# Replacements in a nanobody aimed at a LuxR-type helix-turn-helix domain

The target is an HTH luxR-type domain-containing protein from Sphingobacteriaceae, possibly just one domain of it. The site lies where its helices meet a loop.

Target sequence: MPTLTKFEKLLIKKLKEGKTQREISEDFFTEGIKPHSLSSVEKHLTTLRAKFGAKTMFHLGVMVARNKAV

Starting nanobody: QVQLVESGGSLVQPGGSLRLSCAASGRTSSIKTVGWFRQAPGKEREFVAAITTSDGSTNYADSAKGRFTLSRDNTKNTVYLQMNSLKPDDTAVYYCAAAEVIITGLNEELYDYWGQGTQVTVSS

Numbering is sequential along each chain. All structures and binding outcomes here are computed, and none is measured.

The starting nanobody binds in the model through CDR3, reaching the target's helical K6, F7 and L10 and its loop residues G32, I33 and K34. Each candidate carries replacements in the binder and is compared with the parent, the best design so far.

## T104Q+D112N

Q: Binder T104 hydrogen-bonds to the backbone of target G32 and rests against K34, while binder D112 forms a salt bridge with target K6. Does T104Q+D112N make the association less stable?

A: Yes, it is predicted to be far less stable, and no reliable pose emerges. Asparagine lacks the charge for a salt bridge, and glutamine may be too long beside the loop. Either could be responsible.

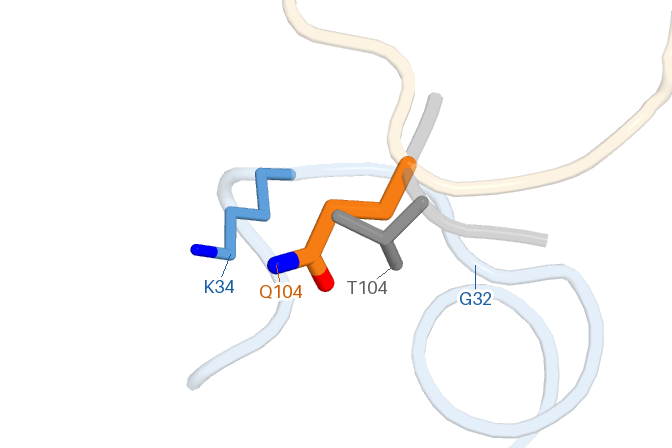
T104Q beside target G32 and K34, with the old side chain gray, the new one orange and target residues blue. Dashes in these pictures mark polar contacts in a single prediction; the description keeps to bonds found in a majority of the models.

## V101I+T104D

Q: Binder V101 nestles against target K6, F7 and L10, and T104 holds the loop at G32. Would V101I+T104D bind weaker than the parent, or stronger?

A: Weaker, by prediction, with no dependable placement. Isoleucine might crowd the helix, or aspartate might sit poorly near backbone oxygens.

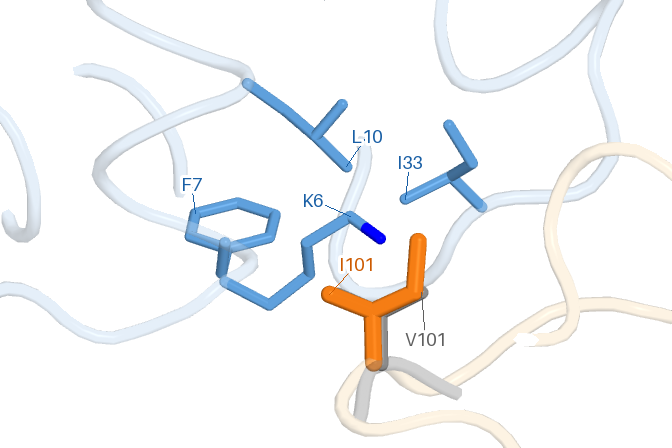
V101I overlaid on the parent's pose, with target K6, F7, L10 and I33.

## I103L

Q: Binder I103 only grazes target G32. Can you tell me whether I103L makes a weaker binder?

A: Not weaker; the prediction is stronger, in fact. L103 now lies against target I33. Leucine branches farther from the backbone, which probably helps it reach this hydrophobic neighbour. The candidate becomes the parent.

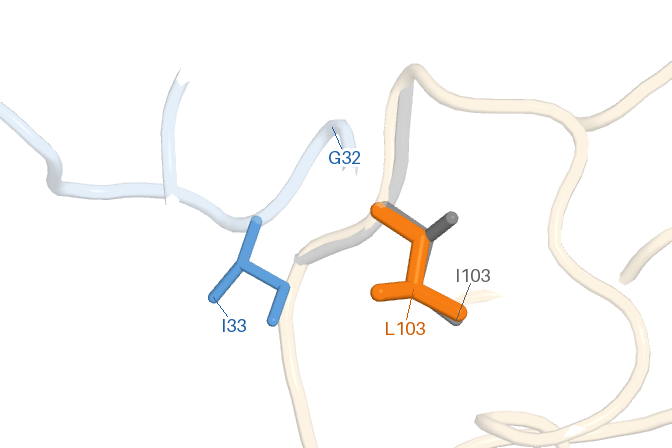
I103L with target G32 and I33.

## T53L

Q: Binder T53, in CDR2, has no lasting contact with the target. Would dropping T53L mean missing a better binder?

A: No, predicted binding is about the same. Leucine makes no steady contact either, so its greasier surface presumably has nothing to work on. The parent keeps T53.

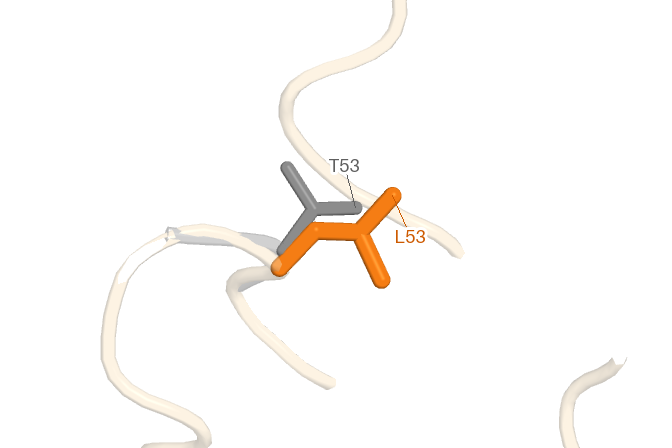
T53L, with no target residue near enough to draw.

## L103P

Q: Binder L103 leans on target I33. Does L103P destabilize the association?

A: Yes, the modelled association is much less stable, and the pose is uncertain. Proline shortens the side chain and constrains the backbone, perhaps disturbing the hydrogen bonds that neighbouring I102 and T104 make to the target loop.

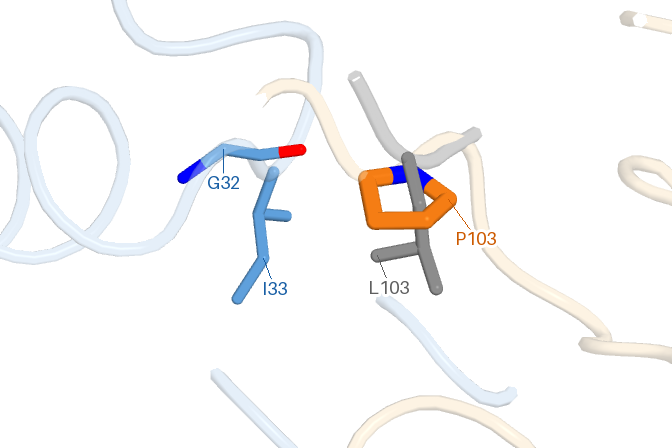
L103P overlaid on the parent's pose, with target G32 and I33.

## T104Y

Q: In this parent, T104 bonds backbone to backbone with target G32 and touches K34. Would T104Y bind weaker or stronger?

A: Far weaker, the prediction says, with no convincing pose. This replacement stands alone, so position 104 itself matters. An aromatic ring may not fit where the two backbones run so close.

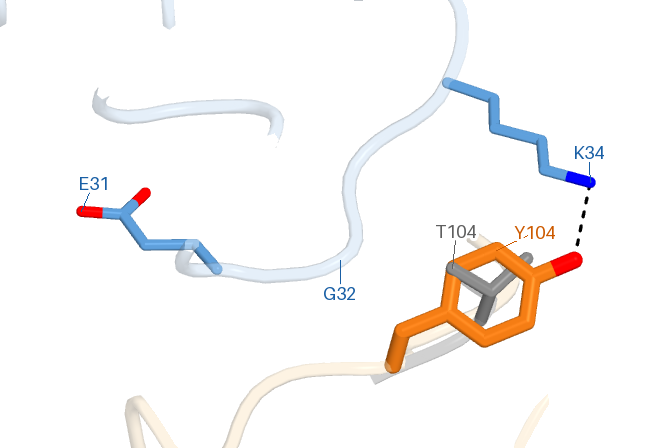
T104Y with target E31, G32 and K34.

## E100F

Q: Binder E100 lies against target K6. Might E100F make this a weaker binder?

A: Yes, a much weaker one by prediction, and it cannot be placed with confidence. Although glutamate shows no salt bridge here, its negative charge plausibly suits the lysine better than a bulky, neutral ring does.

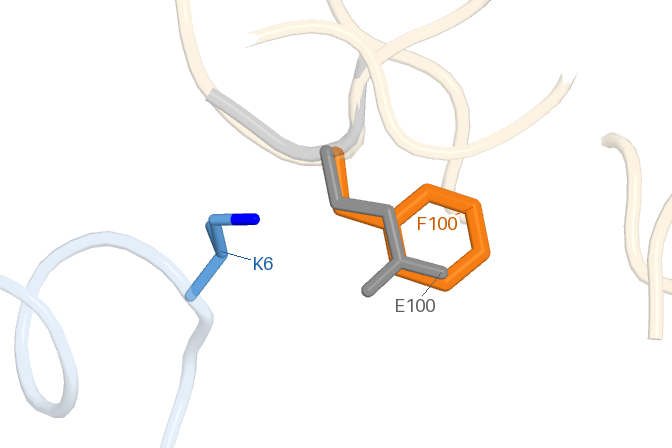
E100F overlaid on the parent's pose, with target K6.

## V101I+T104D with L103 present

Q: V101 still meets target K6, F7 and L10, and T104 meets G32 and K34. With L103 in the parent, would skipping V101I+T104D mean missing a better binder?

A: No, predicted binding declines sharply, again without a trustworthy pose. L103 does not rescue the pair, and their separate effects remain unknown.

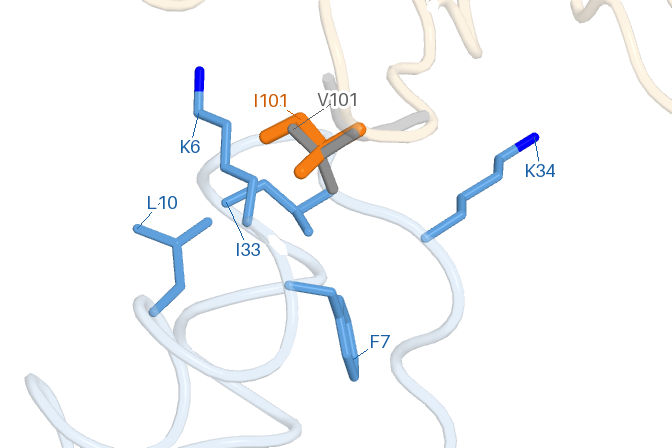
V101I with target K6, F7, L10, I33 and K34.

## E100W+V101I+I102Y+D112K

Q: Binder E100, V101 and D112 all contact target K6, while binder I102 rests on K34 and hydrogen-bonds to its backbone. Does E100W+V101I+I102Y+D112K make the complex less stable?

A: Yes, far less stable in the computation, with no clear pose. Both acids near K6 are gone, a lysine could now repel it, and the other positions gain bulk. No single replacement can be blamed.

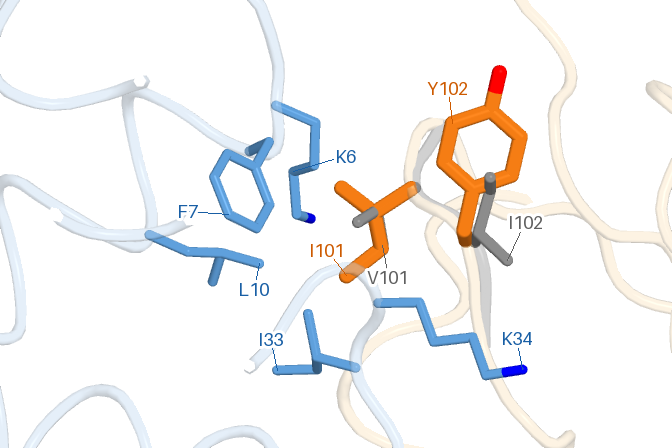
V101I and I102Y overlaid on the parent's pose, with target K6, F7, L10, I33 and K34.

## V101Y+G105S

Q: Binder V101 sits against target K6, F7 and L10, whereas binder G105 makes no steady contact. Is V101Y+G105S weaker than the parent, or stronger?

A: It is expected to be much weaker, and its placement is unresolved. Tyrosine may overfill the valine's space, or serine may restrict a bend that glycine allows.

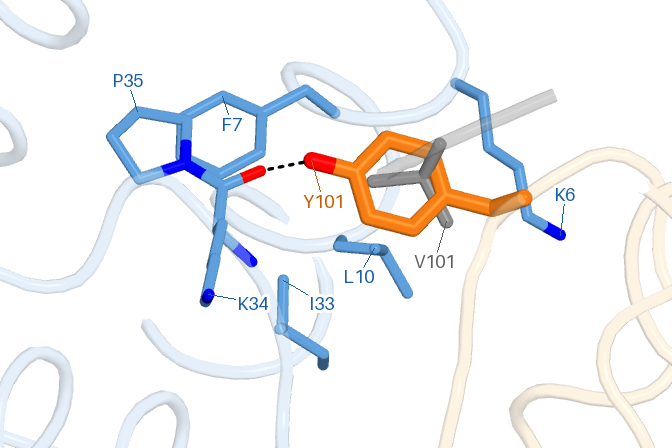
V101Y with target K6, F7, L10, I33, K34 and P35.

## T104S+G105P

Q: Binder T104 contacts target G32 and K34, and G105 follows it without any lasting contact. Could you say whether T104S+G105P weakens binding?

A: It does, greatly, according to the prediction, and no firm pose is found. Serine keeps the hydroxyl but loses the methyl group, while proline stiffens the backbone next door. Either might loosen the hold on G32.

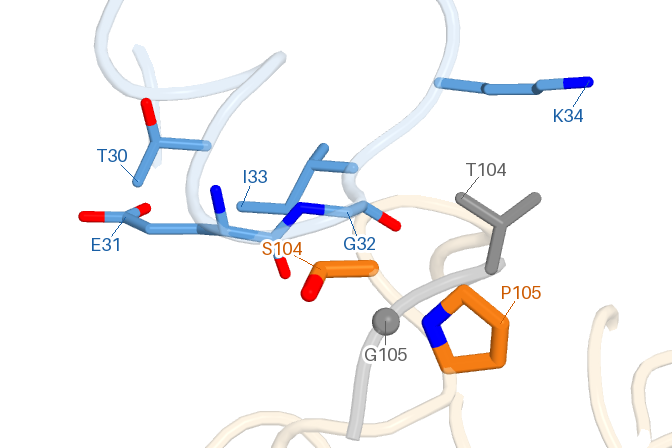
T104S+G105P overlaid on the parent's pose, with target T30, E31, G32, I33 and K34.

## L103A+L110N

Q: Binder L103 and L110 both press on target I33. If L103A+L110N is set aside, is a better binder missed?

A: No, modelled binding declines. A103 merely brushes G32. N110 still touches I33, and both it and binder N107 hydrogen-bond to the backbone of target E31, in a helix. Binder V101 trades L10 for I33. The new hydrogen bonds apparently do not repay the lost hydrophobic bulk.

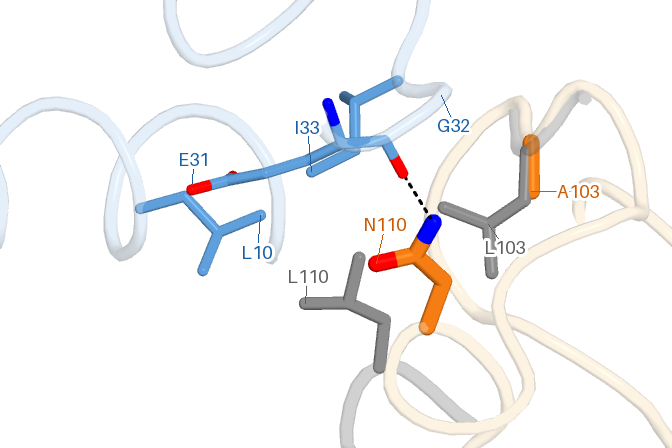
L103A+L110N with target L10, E31, G32 and I33.

## L110R

Q: Binder L110 rests on target I33. Does L110R make the association less stable?

A: Yes, predicted stability falls steeply, leaving no credible pose. Target E31 is nearby, but arginine probably brings its charge into a hydrophobic patch around L10 and I33, and close to the like-charged K6.

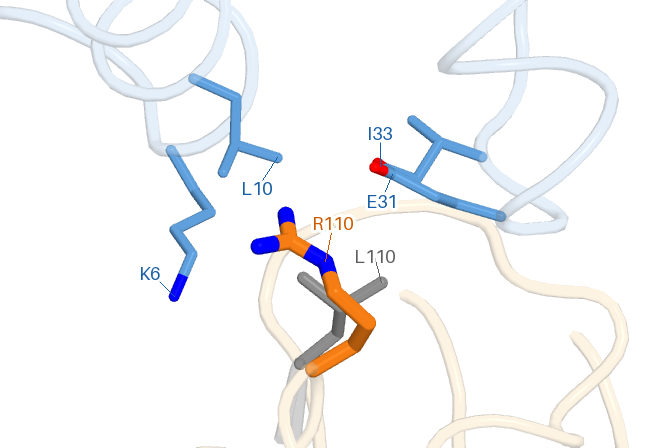
L110R overlaid on the parent's pose, with target K6, L10, E31 and I33.

## L110F+Y111L

Q: Binder L110 touches target I33, and binder Y111 has no steady target contact. Would L110F+Y111L bind weaker or stronger?

A: Stronger, by prediction. F110 spreads across target L10, E31 and I33, while V101 gives up L10 and L111 makes no lasting contact. The ring's broader coverage is the likely reason, though an indirect effect of Y111L cannot be excluded. Both replacements pass into the new parent.

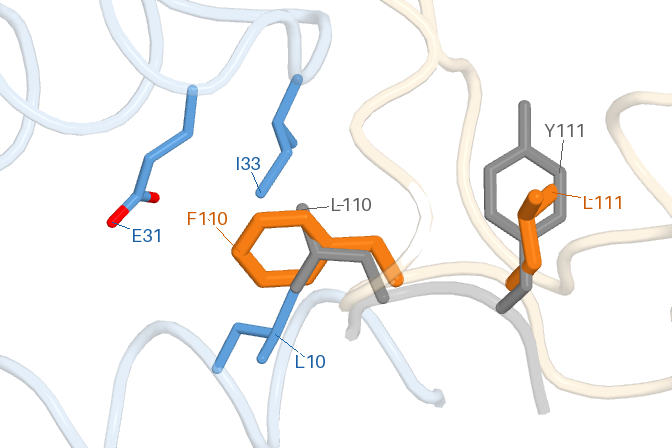
L110F+Y111L with target L10, E31 and I33.

## V101T+I102L+N107P+F110T

Q: Binder V101 now contacts target K6 and F7, I102 holds K34, N107 skims E31, and F110 covers L10, E31 and I33. Does V101T+I102L+N107P+F110T make a weaker binder?

A: Yes, far weaker as computed, with no settled pose. The threonines put polar groups at hydrophobic contacts and remove the ring, which seems costly. I102L or N107P could also contribute.

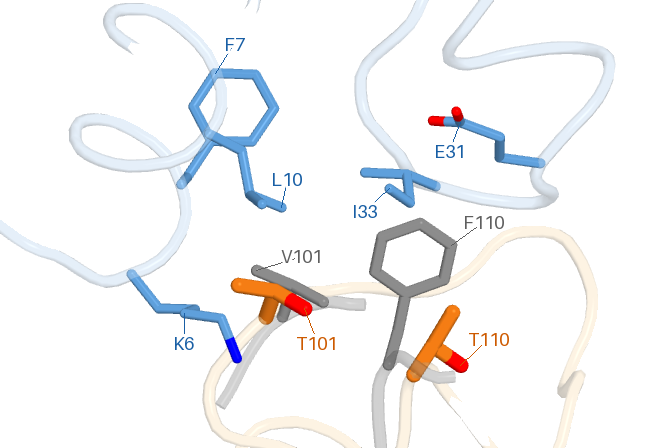
V101T and F110T overlaid on the parent's pose, with target K6, F7, L10, E31 and I33.

## I31T+K32Q+L106P+E109R

Q: Binder I31 and K32, in CDR1, and L106 and E109, in CDR3, all lack steady target contacts. Would dropping I31T+K32Q+L106P+E109R mean missing a better binder?

A: Yes, keep it, for it is predicted to bind better. R109 forms a salt bridge with target E31, though it also nears the like-charged K14, and L103 loses its contact with I33. The other new residues make no steady contact. The bridge is a plausible source of the gain, but no candidate isolates it. The whole set is carried forward.

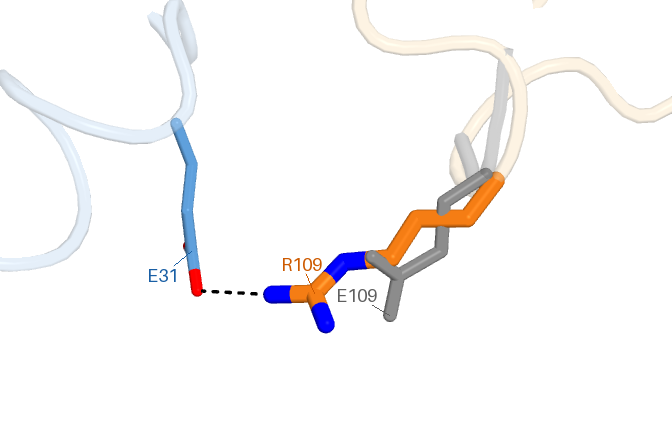
E109R with target E31.

## The resulting design

The best design carries I31T+K32Q+I103L+L106P+E109R+L110F+Y111L. Its predicted binding is far better than the starting nanobody's, and its modelled interface is moderately confident.

Final nanobody: QVQLVESGGSLVQPGGSLRLSCAASGRTSSTQTVGWFRQAPGKEREFVAAITTSDGSTNYADSAKGRFTLSRDNTKNTVYLQMNSLKPDDTAVYYCAAAEVILTGPNERFLDYWGQGTQVTVSS

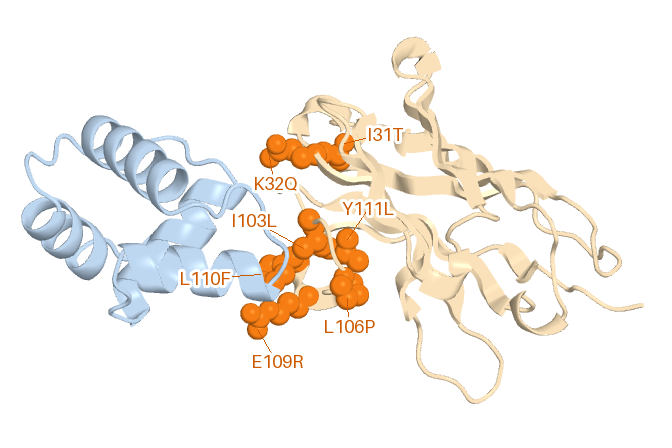
The final complex, with the target pale blue, the binder pale orange and side chains that differ from the start as orange spheres.

## What this target wants

The predictions favor a CDR3 that spans both the helices and the loop. Around target K6, they favor acidic E100 and D112, with compact, hydrophobic V101 also reaching F7. Along the target loop, they favor I102 and T104, whose backbones hydrogen-bond to K34 and G32. Leucine is preferred at 103, where it finally rests on G32. Phenylalanine at 110 covers L10, E31 and I33, and arginine at 109 pairs with E31, though both arrive alongside other replacements.

The clearest things to avoid, each tested alone, are phenylalanine at 100, proline at 103, tyrosine at 104 and arginine at 110. Every candidate altering V101, I102, G105 or D112 also loses predicted binding, but always with other changes present, so the case for preserving those residues is less certain.